Target, a DUF4097 domain-containing protein from Paenibacillus elgii: MLCACTKLQNIQDLWTKQVNIQKSIKPDQIDTIVLDGNNAETVEITQGNSDEILIHLSGNASSKIADGVNVNAETSANTLTLGIHPLDGSENGVTLSDLNLTIQLPEKRWSSIHAKATHGNLHVARIKTDELLLNTSSGSIKTEKLETGKLELTTKYGAALVSSIQGDSIALQTQTGNIEASDFKAKPSPSIQRTVPLN

Starting nanobody, numbered sequentially: QVQLVESGGGLVQAGGSLRLSCTASGRTIDNYVMAWFRQAPGKEREFLATVSPSGRNTYYMDSVKGRFTISRDKGKNTVYLQMDSLKPEDTAVYYCTALRDYDEEGEYWGQGTQVTVSS

Co-folded model of the target and the binder:
């Protein structure tokens, strides 16, 4: 309907809003990152050029929840816990969001980085850590240019891709999707697994 | 409860195209990853593609990458599978599914739509 074009644009303006949240956190004694990407479509963790931890959440969210969307950051002992938190509209009818989370870490060797997403793609690049644990359900996990001790990637409906990694042990698991590892340098032999597919 | 109904299947010549639709009722599928599977006679069900809730992130198995395109229309509670360059080996019943999150509700499946590709 030609007359509906203006109404459709107005409805779309009422249903989605832009999100642009930036935070910086001094690393102090933090050596462990625990990240819950929640509804993010992409989560990226990379080495940055700053001496602070830089957090950027951007994209679009339903107007119902957009004003309440934030990145919660809590420090306990040496652990920084990060989560995307929808404050409004967190009812049974989960509203649509198209959010991207980027974490830039200072250059140093971390003790542990655990990142989880539900349906988002996880990308981790240029990180040095003793332990890297990455988990998503319906997204792909890509890592590159890592120096780790232990690396563990788990997804269900997506690929687990590793390139240019130096580490002690690697476990890659997907139920459906490709598992690819290339340019790997490790003292112990890498361990690569594929979980039985679900129908 | 979500009910999924696939449509758009049929008979097509090799090299042809079809567009499958999957419409949800009962509840919105806005927060689900949507997927397409297929099952040929005597074979196990084969995963083909996923699309994220936003519609921006997609994943394809190698067997269909470059030929099939998954998409969704948030306003119509509908998911599509555009199938191009069809081959006789694409003959199967095609199923749409709403994939569950880790430990929430179970997966939802449609009844399927038949696609037959003839030479």
């Amino acid at each position: 309907m030609l007359c509906a074009c203006t109404k459709l644009q107005n409805i779309q303006d009422l249903w989605t809003k832009q999100v642009n949240i930036q935070k910086s956190i001094k690393p102090d004694q933090i050596d462990t990152i625990v990240l819950d990407g929640n509804n993010a479509e992409t989560v990226e963790i990379t080495q940055g050029n700053s001496d602070e931890i830089l957090i950027h959440l951007s994209g679009n969210a339903s107007s119902k929840i957009a004003d309440g969307v934030n990145v919660n950051a809590e420090t306990s002992a040496n652990t920084l816990t990060l989560g995307i938190h929808p404050l409004d509209g967190s009812e049974n009818g989960v509203t649509l969001s198209d959010l991207n989370l980027t974490i830039q870490l200072p250059e140093k060797r971390w003790s542990s980085i655990h990142a989880k997403a539900t349906h988002g793609n996880l990308h981790v690049a240029r990180i040095k850590t003793d332990e890297l644990l990455l988990n998503t359900s319906s997204g792909s996990i890509k890592t590159e240019k890592l120096e780790t001790g232990k690396l563990e990637l788990t997804t269900k409906y997506g690929a687990a891709l590793v390139s240019s990694i130096q580490g002690d042990s690697i476990a890659l698991q997907t139920q459906t999707g490709n598992i690819e590892a290339s340019d790997f340098k490790a003292k112990p032999s890498p361990s690569i697994q594929r979980t039985v597919p679900l129908n | 409860q979500v009910q999924l109904v696939e449509s758009g299947g049929g008979l097509v010549q090799a090299g042809g195209s079809l567009r499958l639709s999957c419409t949800a009722s009962g509840r919105t599928i806005d927060n689900y990853v949507m997927a397409w599977f297929r099952q040929a006679p005597g074979k196990e069900r084969e995963f083909l593609a996923t699309v994220s809730p936003s519609g921006r992130n997609t994943y394809y198995m190698d067997s269909v990458k470059g030929r099939f395109t998954i998409s969704r229309d948030k306003g119509k509670n509908t998911v599509y599978l555009q199938m191009d360059s069809l081959k006789p080996e694409d003959t199967a019943v095609y199923y749409c599914t709403a994939l569950r999150d880790y430990d929430e509700e179970g997966e939802y499946w449609g009844q399927g739509t038949q696609v037959t590709v003839s030479s």

The site consisted mostly of target loops. Binder CDR2 faced the acidic E41 and D98, CDR1 lay against H119 and S138, and CDR3 and the framework covered the region around K116, K156 and Y157. All structures and outcomes here were computed, not measured, with each edit judged by how a structure prediction model rated the interface.

With the starting nanobody as the baseline, Y59→P with Y102→I sharply decreased predicted affinity. Y59 in CDR2 had rested on target G158, A159 and G177 and hydrogen-bonded to the N178 backbone. Y102 in CDR3 had lain across K116, N135 and S137. Both rings were removed, and the model could not place the variant reliably, so their separate costs were unknown.

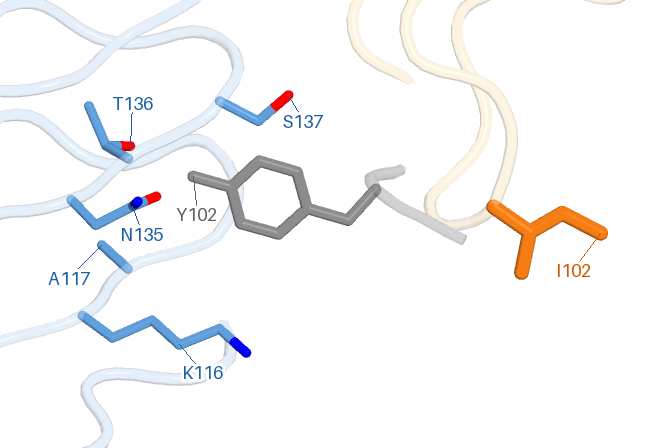
Y102→I overlaid on the earlier pose near target K116, N135 and S137, with the old side chain gray, the new one orange and target residues blue. Each close-up shows one of several predicted models, with close polar atoms joined by dashes; some don't hold up in repeat predictions, and the text doesn't count them.

S52→T with Y102→S scored below the baseline. S52 in CDR2 had hydrogen-bonded to target E41. Threonine kept a hydroxyl but added a methyl that may have crowded it, while serine at 102 gave up the ring. No dependable pose emerged.

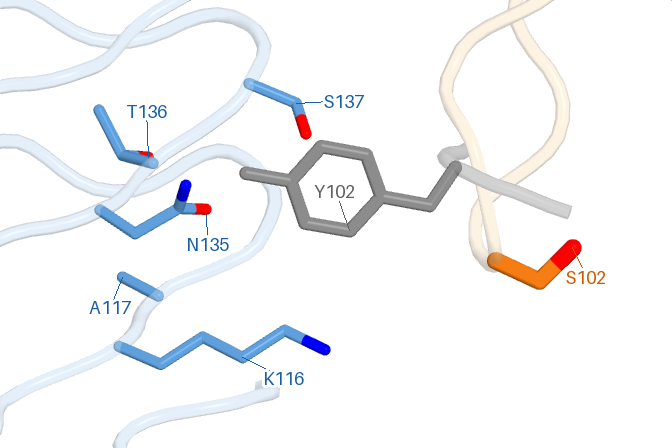
Y102→S beside target K116, N135 and S137.

P53→T with L99→Y was expected to reduce affinity. P53 in CDR2 had sat against target H119, and L99 in CDR3 against Y157. Loosening one loop or enlarging a side chain in the other could have disturbed the fit, but the pose was too uncertain to tell.

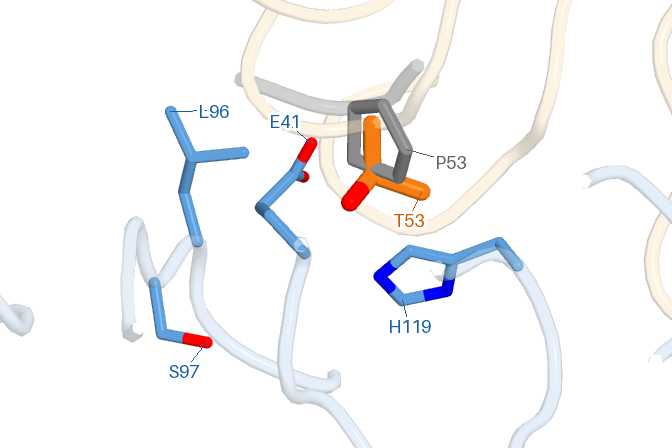
P53→T overlaid on the earlier pose near target E41 and H119.

R100→G with Y102→P increased predicted affinity and became the baseline. R100 had lacked a steady partner, whereas glycine just reached target H119. Proline kept only the S137 contact. The binder shifted: E107 settled against Y157, P53 left H119, and S54 and N57 lost part of their contact with E41. Y102 was evidently dispensable in this combination, perhaps because glycine and proline reshaped CDR3.

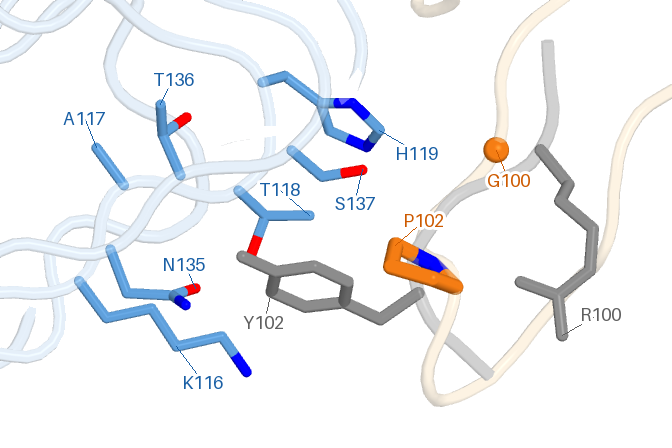
R100→G and Y102→P near target T118, H119 and S137.

N31→D with Y59→F made the design much less likely to bind, by the model. N31 in CDR1 had grazed target V94 through S97, and aspartate brought negative charge toward an already acidic region. Phenylalanine lacked the hydroxyl that had bonded to N178. With no reliable pose, neither edit could be singled out.

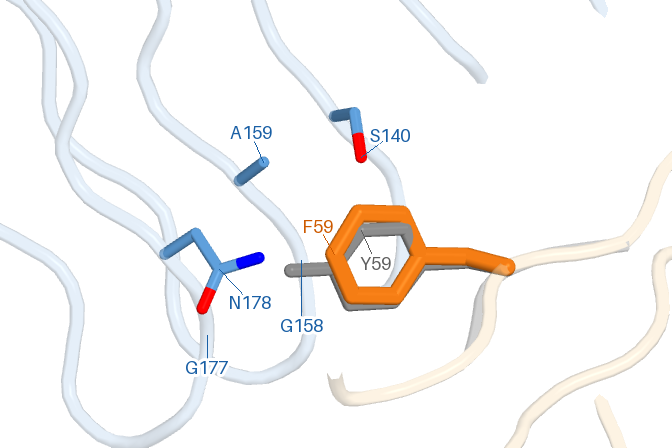
Y59→F overlaid on the earlier pose near target G158, A159, G177 and N178.

P53→R alone improved predicted binding and was carried forward. Proline had by then been resting on target E41, while arginine hydrogen-bonded to the N39 backbone. Its reach probably helped, and its positive charge may have suited the acidic surroundings, although no salt bridge appeared.

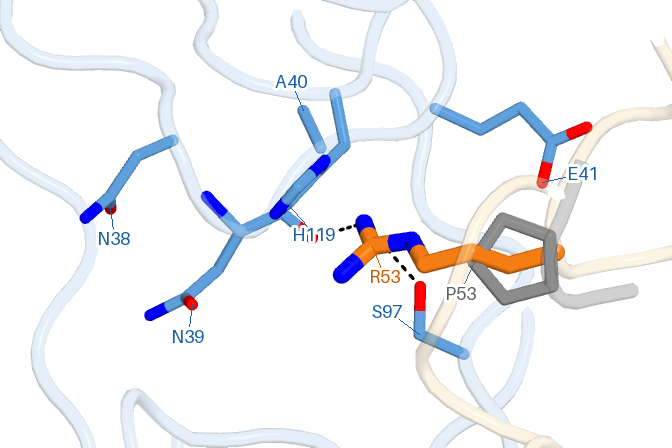
P53→R beside target N39, E41 and H119.

R53→T with N57→D scored far below the new baseline, and its placement was uncertain. Threonine was probably too short to reach target N39. N57 had hydrogen-bonded to E41, and aspartate would have replaced that donor with a repelling charge.

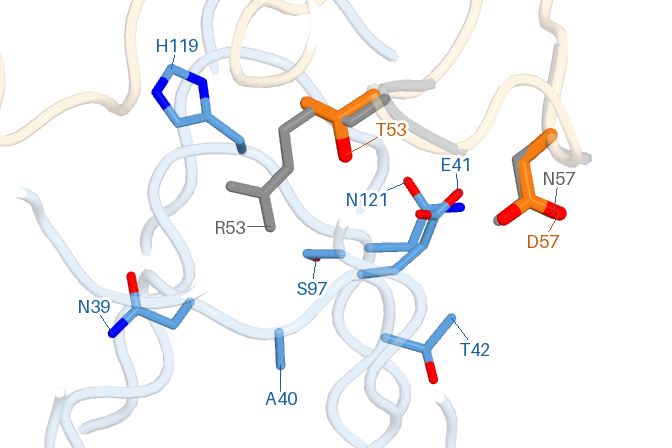
R53→T and N57→D overlaid on the earlier pose near target N39, E41 and T42.

Predicted affinity fell steeply with R53→P and D101→H. Proline returned to target H119 at the cost of the N39 bond. D101 in CDR3 had brushed T118 and H119, but histidine found no steady partner. The binder shifted, and E107 no longer lay against Y157. The result agreed with a preference for arginine at 53, though D101→H may have contributed.

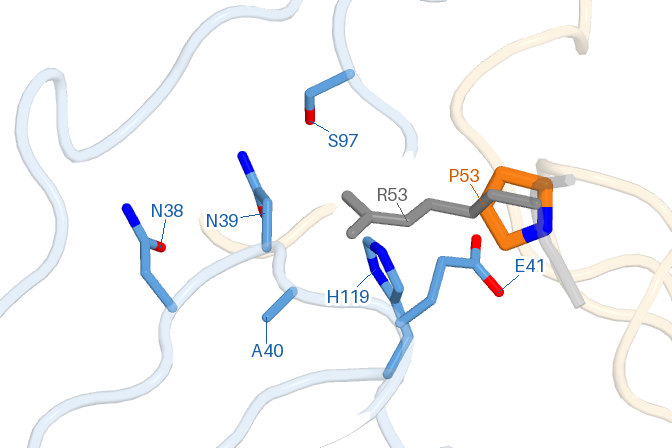
R53→P beside target N39, E41 and H119.

S54→L alone was expected to reduce affinity greatly. This CDR2 serine had nestled against target E41 and D98, bonding to E41 through both backbone and side chain. The model found no convincing pose for leucine, which was plausibly too bulky for that polar spot.

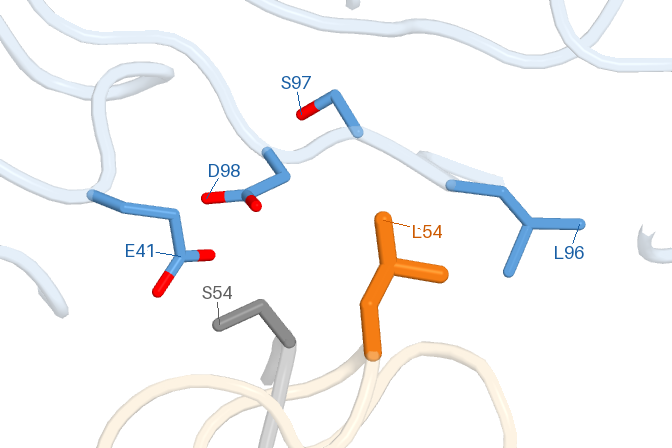
S54→L near target E41, L96 and D98.

With S52→T and L99→F, predicted binding was much reduced, and the nanobody docked differently. Residue 52 traded target E41 for L96 and D98, and residue 99 left Y157 for I11, L14 and W15. These new hydrophobic contacts belonged to a poorer predicted complex and gave no reason to favor phenylalanine.

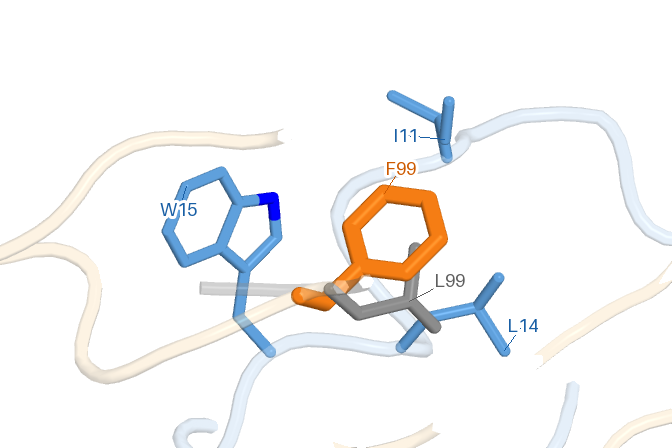
L99→F near target I11, L14 and W15, with the old binder overlaid on the new pose.

V33→I with S52→P also scored far below the baseline. V33 in CDR1 had fitted against target H119 and S138, where a larger side chain may have lacked room. Proline could not supply serine's hydrogen bond to E41. The pose was unresolved, leaving both explanations tentative.

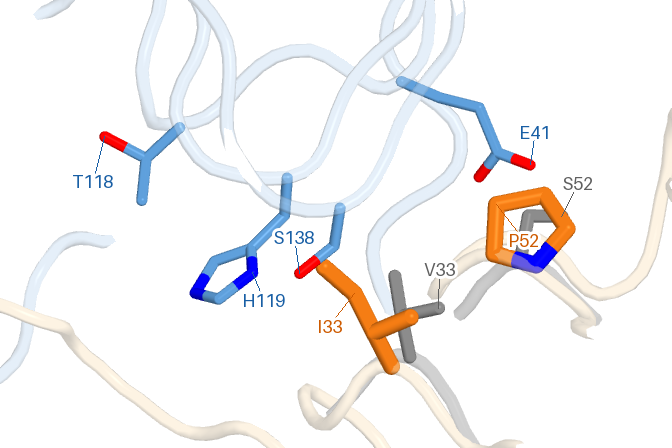
V33→I and S52→P overlaid on the earlier pose near target E41, H119 and S138.

S52→T with D103→N caused a large decrease in predicted affinity and left no trustworthy pose. D103 in CDR3 had formed a salt bridge with target K116, which neutral asparagine could not keep. S52→T had now appeared in three losing designs, casting suspicion on it without isolating it.

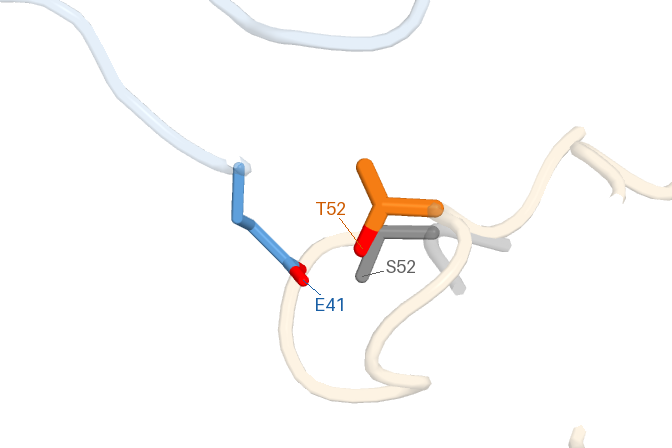
S52→T overlaid on the earlier pose beside target E41.

T50→F with Y59→F was expected to enhance affinity and became the baseline. T50 in CDR2 had only skimmed target Y157, whereas phenylalanine covered S138, G139 and Y157, probably filling spare space. F59 stayed on G158, A159 and G177 without the N178 bond, and E107 lost its close packing with Y157. Y59→F had now featured in both a loss and a gain, so its own effect remained unclear.

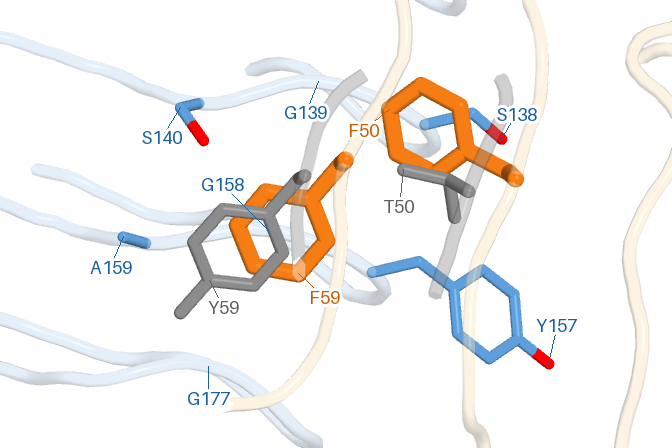
T50→F and Y59→F against target S138, G139, Y157, G158 and G177.

R53→P with F59→Y left the design far less likely to bind, by the model. Tyrosine regained its bond to the target N178 backbone, while residue 53 exchanged contact with N39 for S97. The restored bond did not rescue the design, and the loss again fitted a preference for arginine at 53.

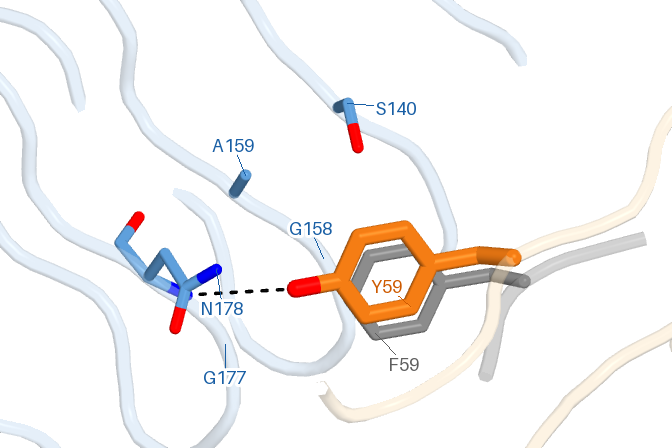
F59→Y near target G158, A159, G177 and N178.

S54→A left predicted binding essentially unchanged and was not kept. Alanine lost the side-chain bond to target E41 but held the backbone bond and fitted against E41 and D98. R53 also gained contact with H119, and N57 a bond to the E41 backbone. Set beside leucine, this suggested that small size mattered more than the hydroxyl.

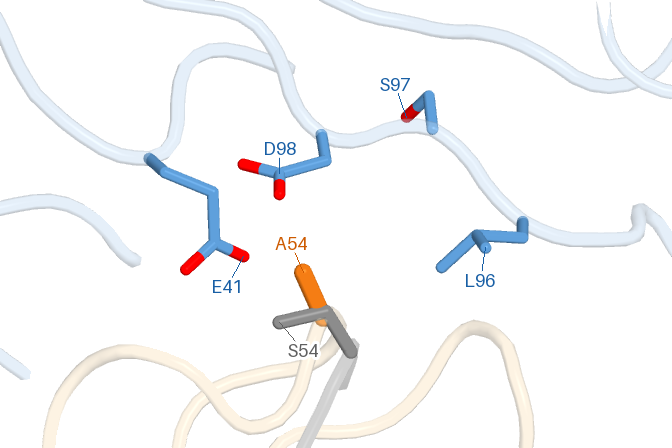
S54→A beside target E41 and D98.

The best design carried T50→F, P53→R, Y59→F, R100→G and Y102→P. It scored far above the start, though the model was only moderately confident in its interface.

Its sequence was: QVQLVESGGGLVQAGGSLRLSCTASGRTIDNYVMAWFRQAPGKEREFLAFVSRSGRNTFYMDSVKGRFTISRDKGKNTVYLQMDSLKPEDTAVYYCTALGDPDEEGEYWGQGTQVTVSS

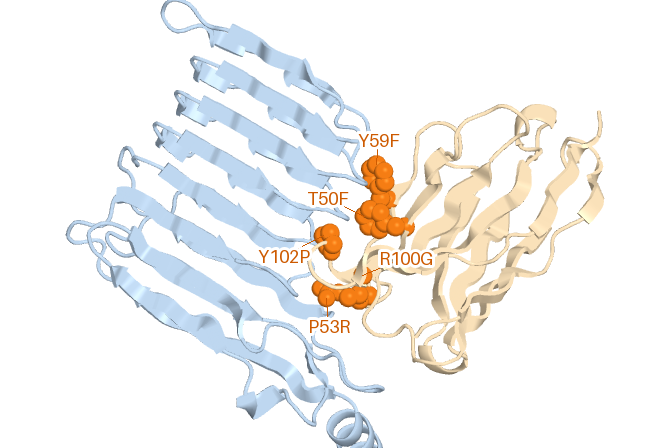
The final complex, with the target pale blue, the binder pale orange and side chains that differ from the start as orange spheres.

Overall, the predictions favored a polar CDR2 around target E41 and D98: hydrogen-bond donors at binder 52 and 57, a small residue at 54, and arginine at 53 reaching N39. Only 53 and 54 were edited alone. R56 paired with D98 but was never varied. Target S138, G139, Y157 through A159, T176 and G177 suited aromatic and hydrophobic cover from binder F37, F47, F50, F59 and L99. In CDR3, the model preferred G100 and P102 together, with acidic D103 and E107 facing target K116 and K156.

The clearest thing to avoid was bulk at 54, followed by giving up R53. Evidence from paired edits also argued against added negative charge at 31 or 57, replacing S52, enlarging V33 or L99, proline at 59, histidine at 101 and neutralizing D103.